Engineer: How does a nanobody grip a surface that mixes an exposed tryptophan with asparagines and serines? The ring needs nonpolar cover, while polar groups that lose their water need new partners. The target is a bacterial ribosome recycling factor domain-containing protein.

Target sequence: MESTIESLKRDLSTIHAGRVSPSMLDNVKVDYYGNPSPINQVANISTPEPQLLAISPWEKKMIKEIERSLQAANLGFSISNDGNIIRAVTPPFTEKRDVKIM

Starting nanobody: QVQLQESGGGLVEAGGSLRLSCLGSGLFSRLFYLGWFRQAPGKEREFVASINVLLDSYNYADSVKGRFTISRDNAKNTVYLQMSSLKPEDTAVYYCAGMDSDNNAVWGQGTQVTVSS

The predicted pose of the binder on its target:
């Protein structure tokens, strides 16, 4: 059981090698005109910096609803909203130091 | 300044195919995010498909996966939506959209697609 868990952690650590990915938001749903919609269908998600996801709404009036949905998902991001885009910042992935180099 | 114009809509029988085109004028190459949305009569707008040009990644609504394909022809400043296995539920006005590096979206005027049963 625990060796399987450690293998999964290693795979996730390798895939996410200290850089955020838009796929981290795949399960976030946004209320789009009354319909739960994946966030990547109501906004463009980019990675301008290694620990930063930038979320740019297709429709700017959706920005508060998108922000609300991100906060509710509770994914460990620090969320800020400047009225134009939303910035989601994560701490560095510290378990990467424990990935065996050997 | 970029303008988008859709074309290729029309009447088609269920099970049929149709290709929509979206021609960009002006600085089309500044649009790094391209997409299609639709709005059926009496319903709200919904997402159909998108391309992130910078990441070479594609996204589709669950309702169109496996039936619709979004593509781009850079030489022609055109985005396409190839639709197959069309259903009456696909009847809508289809809108092309693009987003530039300043996070501003540009929308087309729409083209009507009607799928008869």
């Amino acid at each position: 059981m625990e060796s399987t868990i450690e293998s999964l952690k290693r795979d996730l650590s390798t895939i996410h090698a200290g850089r955020v990915s838009p796929s981290m938001l795949d399960n976030v749903k946004v209320d789009y005109y009354g319909n739960p919609s994946p966030i990547n269908q109501v906004a463009n998600i980019s990675t301008p910096e290694p620990q930063l996801l930038a979320i740019s709404p297709w429709e700017k009036k959706m920005i508060k609803e998108i922000e609300r949905s991100l906060q509710a998902a509770n994914l460990g991001f620090s969320i800020s909203n400047d009225g134009n885009i939303i910035r989601a910042v994560t701490p560095p992935f510290t378990e990467k130091r424990d990935v065996k180099i050997m | 300044q970029v303008q988008l114009q859709e074309s290729g809509g029309g009447l088609v029988e269920a099970g049929g195919s149709l290709r929509l085109s979206c021609l960009g004028s002006g600085l089309f190459s500044r649009l790094f995010y391209l997409g299609w949305f639709r709005q059926a009569p009496g319903k709200e707008r919904e997402f159909v498909a998108s391309i992130n040009v910078l990441l070479d990644s594609y996204n589709y609504a669950d309702s169109v996966k496996g039936r619709f394909t979004i593509s781009r022809d850079n030489a022609k400043n055109t985005v396409y939506l190839q639709m197959s296995s069309l259903k009456p539920e696909d009847t809508a006005v289809y809108y092309c959209a693009g987003m530039d590096s300043d996070n501003n979206a540009v929308w087309g005027q729409g083209t009507q697609v009607t799928v008869s049963s």

Analyst: The structures and outcomes here are all computed predictions, with no experimental check. Numbering runs sequentially along each chain and follows no antibody scheme.

Engineer: The first trial is N103G+N104D, in CDR3. Binder Asn103 hydrogen-bonds to target Ser56 and rests against Ile85, while binder Asn104 grazes target Lys60. What happens?

Analyst: The predicted effect is positive, so both replacements enter the parent sequence, the best design so far. Gly103 lightly touches target Ser56, Asn84 and Ile85, and Asp104 brushes Asn84. These faint contacts don't explain the gain, and neither replacement can be credited alone.

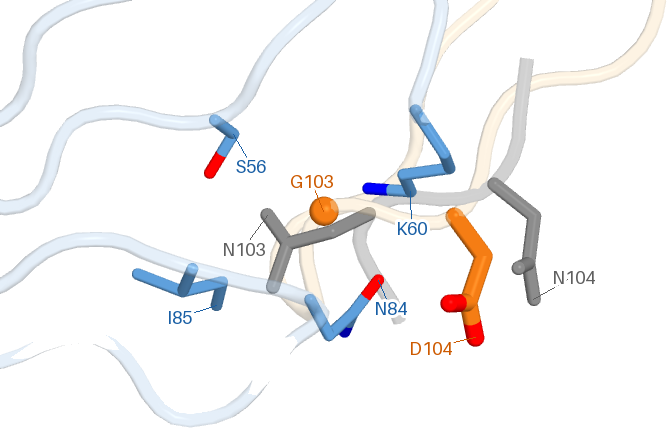
N103G+N104D, with old side chains gray, new ones orange, and target Ser56, Lys60, Asn84 and Ile85 blue. Each close-up shows one of several predicted models, with close polar atoms joined by dashes; some don't hold up in repeat predictions, and the text doesn't count them.

Engineer: What about G35Y+M99V? Binder Gly35 in CDR1 just reaches target Trp58, and Met99 in CDR3 lies against target Asn44, Ser56 and Trp58.

Analyst: The predicted effect is strongly negative, and no reliable binding pose emerges. Tyrosine may crowd the tryptophan, or valine may lack methionine's reach. Neither is kept.

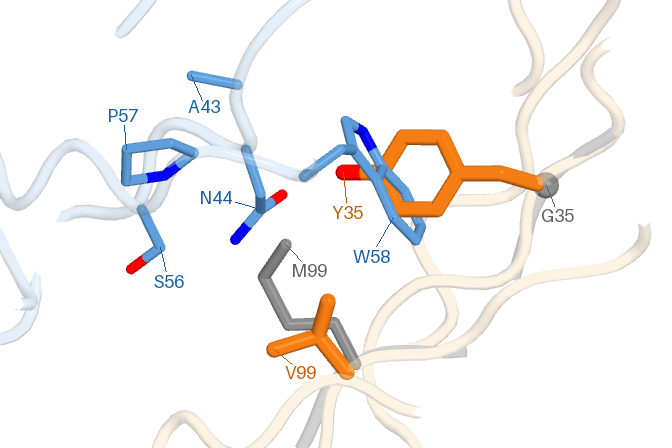
G35Y+M99V laid onto the earlier pose, with target Asn44, Ser56 and Trp58.

Engineer: And N52D, in CDR2, where the asparagine skims target Asn44?

Analyst: It has a positive predicted effect and is carried forward. Asp52 also only skims Asn44. A carboxylate of similar size may be a better partner for that amide, though the contacts show no difference.

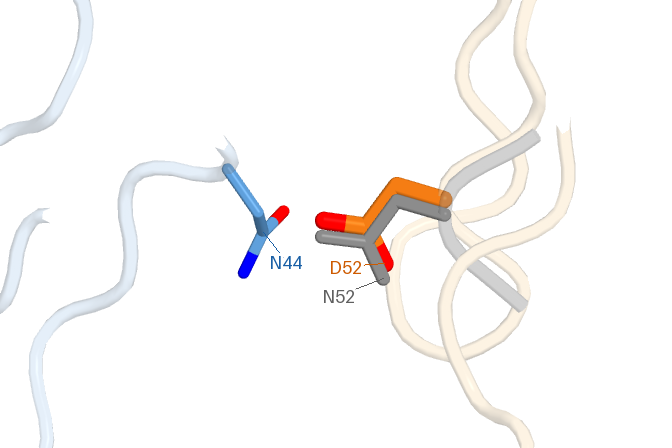
N52D beside target Asn44.

Engineer: In A97G+G103L, binder Ala97 starts against target Trp58, and the Gly103 backbone hydrogen-bonds to target Lys60. How does this CDR3 pair fare?

Analyst: The parent sequence stays, because the predicted effect is strongly negative. The binder cannot be placed with confidence. Removing a methyl group beside the tryptophan or restricting the loop could be responsible.

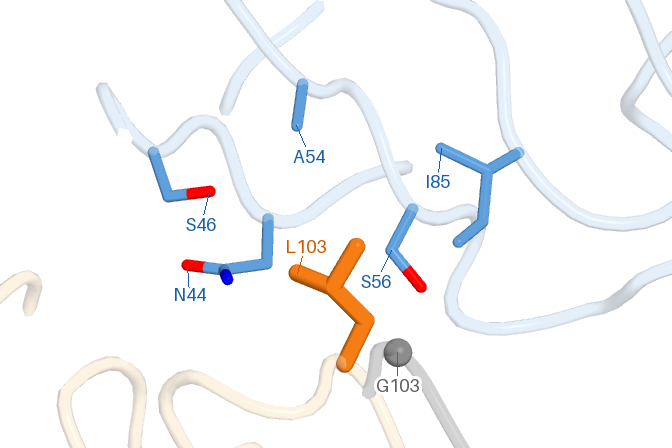
G103L with target Asn44, Ser56 and Ile85.

Engineer: Y33A shortens a CDR1 tyrosine that sits against target Asn44 and Trp58. What follows?

Analyst: A positive predicted effect, and Ala33 is kept. It still contacts both residues, while binder Asp52 gains a hydrogen bond to target Asn44 and binder Leu55 settles against target Pro22. Losing the ring plausibly lets CDR2 approach more closely.

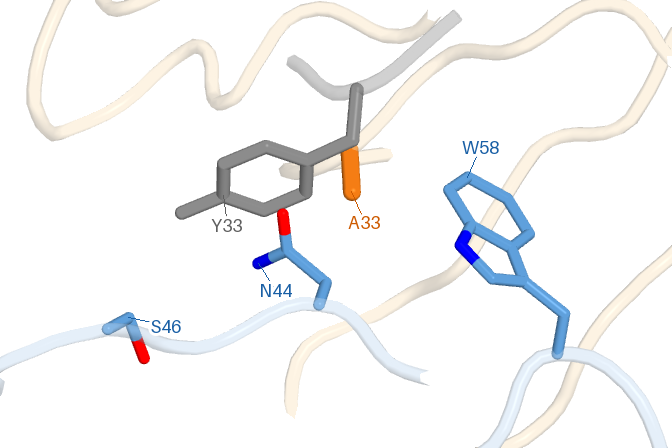
Y33A with target Asn44, Ser46 and Trp58.

Engineer: What does D52I do, with binder Asp52 now nestled against target Asn44 and hydrogen-bonded to it?

Analyst: Its predicted effect is strongly negative, so Asp52 stays. There is no trustworthy pose to inspect, but isoleucine's side chain cannot hydrogen-bond and would probably leave the target amide unsatisfied.

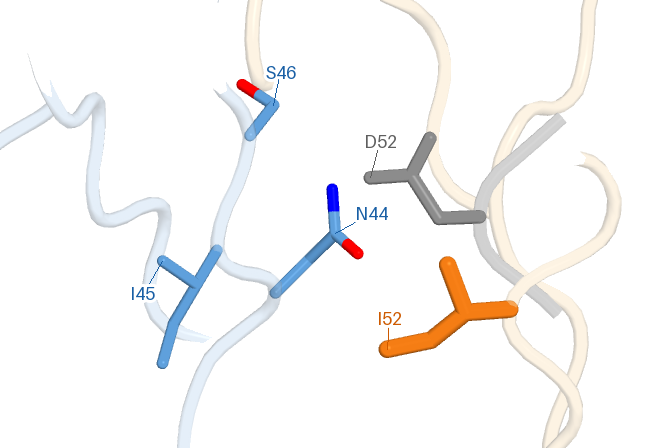
D52I with target Asn44, Ile45 and Ser46.

Engineer: How about I51V+G103F? Ile51 in CDR2 grazes target Asn44, and binder Gly103 brushes target Ser56, Pro57, Asn84 and Ile85.

Analyst: The predicted effect is about neutral, and the parent sequence stands. Neither new residue holds a steady target contact. Binder Leu55 leaves target Pro22, and binder Asp104 loses a hydrogen bond to target Asn84. Why those losses cost so little is unclear.

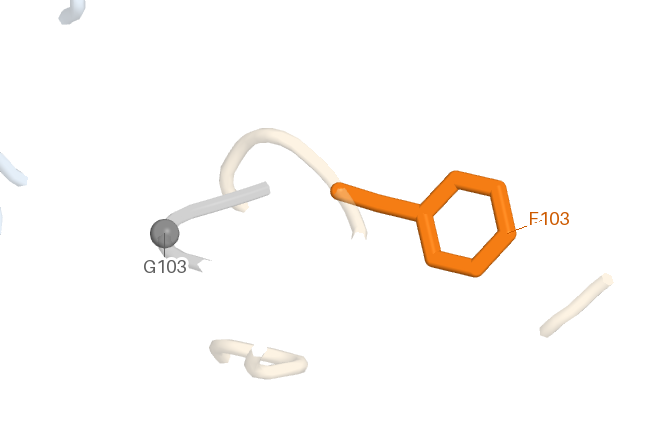
G103F, with the old binder laid onto the new pose.

Engineer: And L55P, at the CDR2 leucine that leans on target Pro22?

Analyst: Here the predicted effect is negative, and leucine is retained. Pro55 makes no lasting contact, and binder Asn59 loses its hydrogen bonds to target Asn40. Proline restricts the backbone, so it may reshape the loop as well as remove a nonpolar contact.

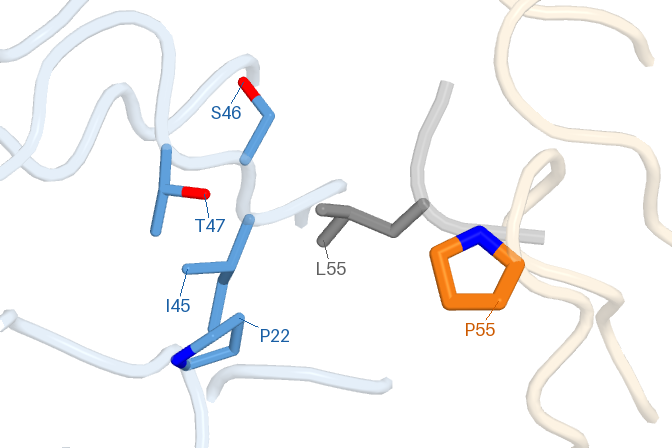
L55P with target Pro22, Ile45, Ser46 and Thr47.

Engineer: S101Q lengthens a CDR3 serine that only just meets target Ile85. What is the result?

Analyst: The predicted effect is essentially nil, so serine stays. Gln101 touches Ile85 just as lightly, which suggests a position at the edge of the interface.

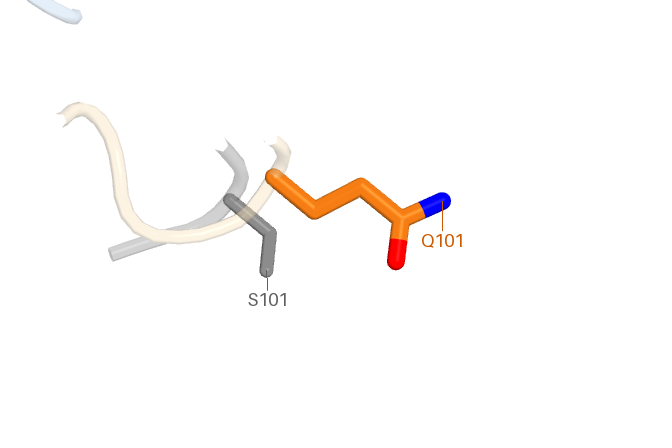
S101Q in close-up.

Engineer: What about V53W? This CDR2 valine has no consistent contact with the target.

Analyst: The predicted effect is positive, and Trp53 joins the parent sequence. It has no consistent contact either. Binder Ala105 now meets target Trp58, while binder Ala33 loosens from target Asn44 and Trp58, and binder Leu55 from target Pro22. The benefit may be indirect, through a shift in how the loops sit.

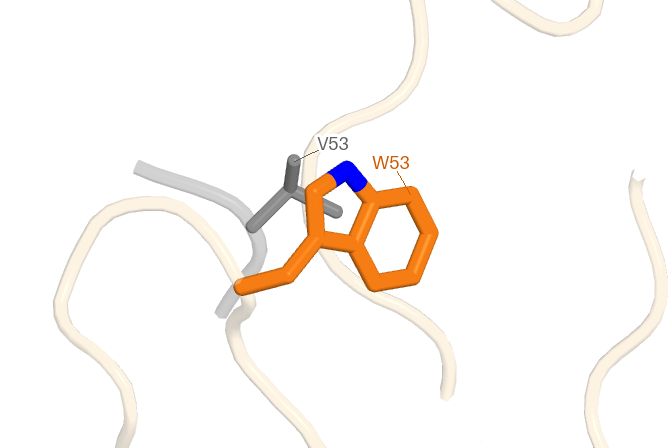
V53W in close-up.

Engineer: Next is G103L by itself, with the binder's glycine backbone hydrogen-bonded to target Lys60.

Analyst: Glycine remains, as the predicted effect is negative. Leu103 finds no stable contact, and binder Asp102 and Asp104 lose their hydrogen bonds to target Asn84. Glycine may allow a loop shape that supports these bonds. Bulk alone is an incomplete explanation, since phenylalanine is tolerated alongside I51V in an earlier parent sequence.

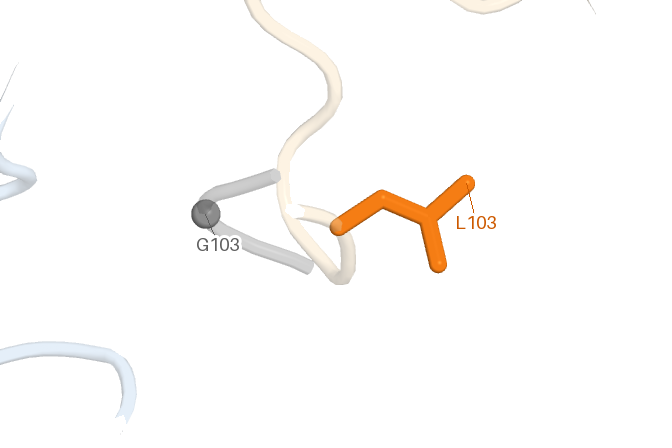
G103L, with the old binder laid onto the new pose.

Engineer: And N59S+D102L? Asn59 in CDR2 hydrogen-bonds to the side chain and backbone of target Asn40, and Asp102 in CDR3 bonds through its own backbone to target Asn84.

Analyst: The pair is roughly neutral in predicted effect and isn't adopted. Ser59 only brushes target Asn40 and Gln41, so the Asn40 bonds appear dispensable. Leu102 keeps the Asn84 bond, as a backbone interaction can survive a change of side chain.

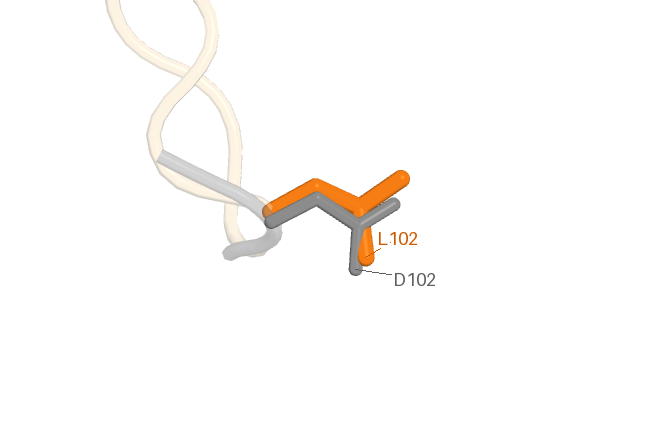
D102L in close-up.

Engineer: What of F32Y+S57I? Phe32 in CDR1 grazes target Asn44, and Ser57 in CDR2 has no regular partner on the target.

Analyst: Together they have a positive predicted effect, and both are kept. Binder Tyr32 hydrogen-bonds to target Asn44 and binder Ile57 rests on target Pro22, although binder Asn59 loses a hydrogen bond to target Asn40. A hydroxyl suits the amide and a hydrocarbon suits the proline ring, so either or both may help.

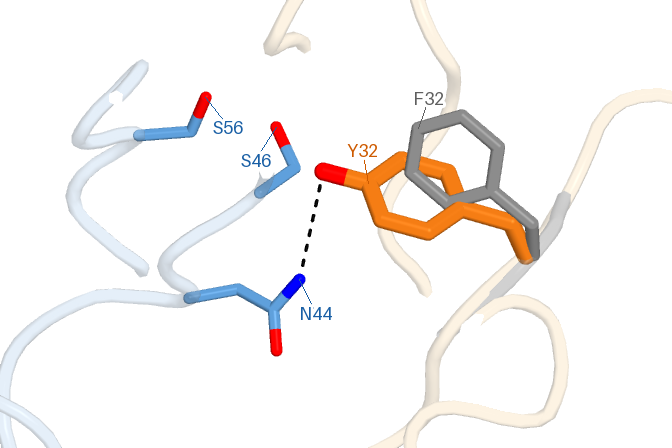
F32Y with target Asn44, Ser46 and Ser56.

Engineer: M99R changes the binder methionine lying across target Asn44, Ser56 and Trp58. How does that go?

Analyst: The predicted effect is negative, leaving Met99 in place. Arg99 hydrogen-bonds to Ser56 and still covers Trp58, but no longer packs against Asn44. Binder Asp104 also loses its bond to target Asn84. New packing elsewhere, including binder Ala33 against target Asn44, doesn't compensate. A longer, charged side chain may fit this spot poorly.

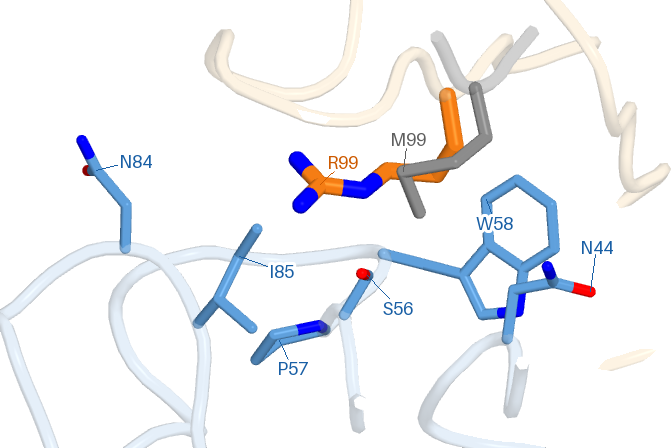
M99R with target Asn44, Ser56, Trp58 and Asn84.

Engineer: And D52E, at the binder aspartate that hydrogen-bonds to target Asn44?

Analyst: That gives a negative predicted effect and is dropped. Glu52 loses the bond and only grazes Asn44, though binder Tyr32 gains packing there. With the charge unchanged, the extra methylene probably misplaces the carboxylate.

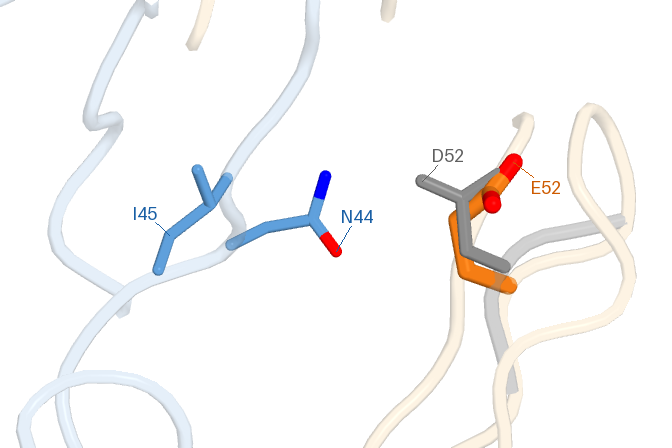
D52E with target Asn44 and Ile45.

Engineer: Consider A33L+G103I. Binder Ala33 lightly touches target Asn44 and Trp58, and binder Gly103 has its backbone bond to target Lys60.

Analyst: The predicted effect is strongly negative, so the parent sequence is unchanged. No dependable pose results. Leucine may crowd the site, or isoleucine may distort CDR3, but the trial cannot separate them.

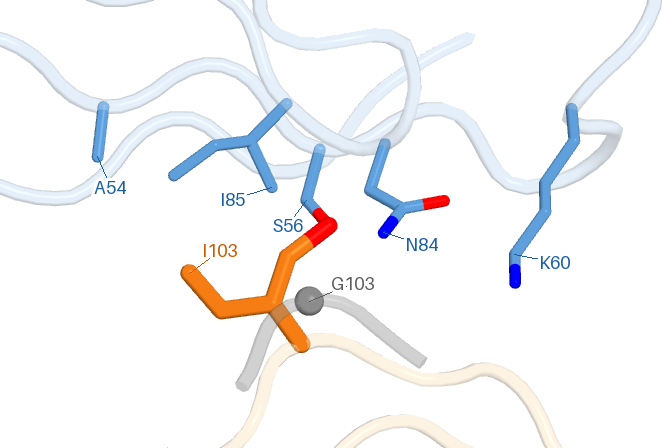
G103I with target Ser56, Lys60, Asn84 and Ile85.

Engineer: What does M99T do to the binder's hold on target Asn44, Ser56 and Trp58, which the methionine spans?

Analyst: Its predicted effect is negative, and methionine stays. Thr99 retains Asn44 and Trp58 but loses Ser56, and binder Ala97 and Ala105 come off Trp58. Binder Ala33 and Leu55 regain packing on target Asn44 and Pro22, respectively. A short, branched side chain probably cannot fill the space as flexible methionine does.

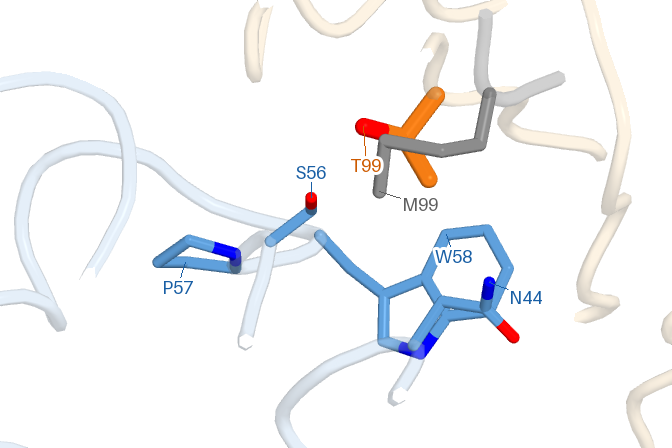
M99T with target Asn44, Ser56, Pro57 and Trp58.

Engineer: And A33V+L55D? Binder Ala33 skims target Asn44 and Trp58, while binder Leu55 skims target Pro22, Ile45, Ser46 and Thr47.

Analyst: A strongly negative predicted effect rules the pair out. Val33 presses against Asn44 and Trp58, but binder Asp52 loses its Asn44 bond. Asp55 has no steady contact, binder Ile57 leaves target Pro22, and binder Trp107 leaves target Glu59. Binder Arg45 gains a backbone bond to target Tyr32, suggesting a shifted pose. Valine may act as a wedge, or aspartate may suit the Pro22 patch poorly.

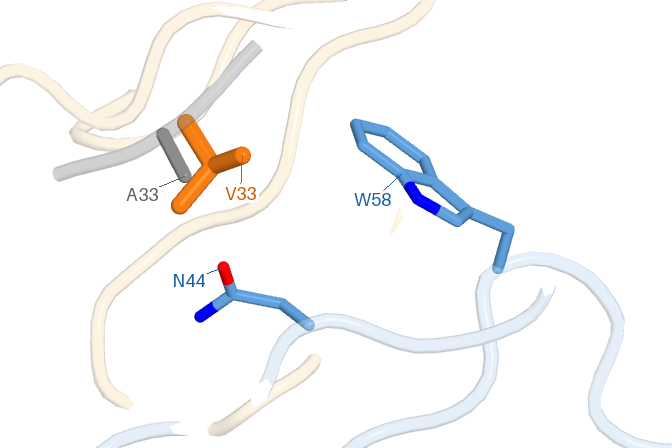
A33V with target Asn44 and Trp58.

Engineer: Which design comes out best overall?

Analyst: The one carrying F32Y+Y33A+N52D+V53W+S57I+N103G+N104D. Against the start, the predicted effect is strongly positive, and the interface is modelled with confidence.

Final sequence: QVQLQESGGGLVEAGGSLRLSCLGSGLFSRLYALGWFRQAPGKEREFVASIDWLLDIYNYADSVKGRFTISRDNAKNTVYLQMSSLKPEDTAVYYCAGMDSDGDAVWGQGTQVTVSS

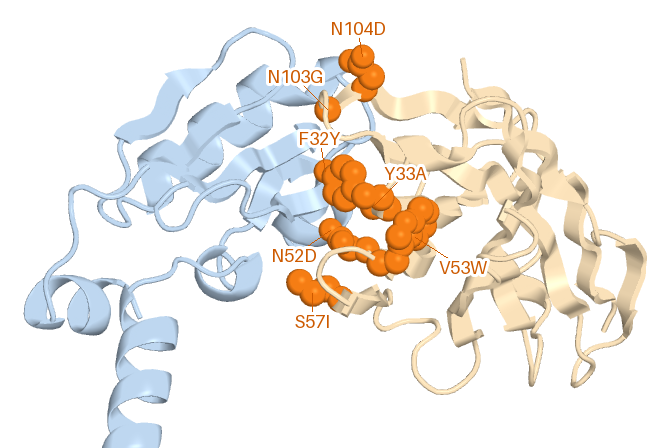
The whole final complex, with the target pale blue, the binder pale orange, and side chains that differ from the start as orange spheres.

Engineer: So what does this target want from a binder?

Analyst: The predictions favor nonpolar cover for target Trp58, supplied by binder Phe37, Ala97, Met99, Ala105 and Trp107. Target Asn44 is best served by well-placed polar partners: binder Asp52, and possibly Tyr32. Target Pro22 takes a hydrophobic neighbor, here binder Ile57, whose contribution is not separated from that of Tyr32. In CDR3, the Gly103 backbone bonds to target Lys60, while Asp104 and the backbone at 102 bond to target Asn84. Binder position 33 does best with a small alanine, and tryptophan is favored at 53 without steady contact.

On the binder, the predictions argue against lengthening Asp52 or making it nonpolar, exchanging Met99 for arginine or threonine, and placing proline at 55 or leucine at 103. Valine or leucine at 33, tyrosine at 35, aspartate at 55, glycine at 97, valine at 99 and isoleucine at 103 also call for caution, though each appears only as part of a pair.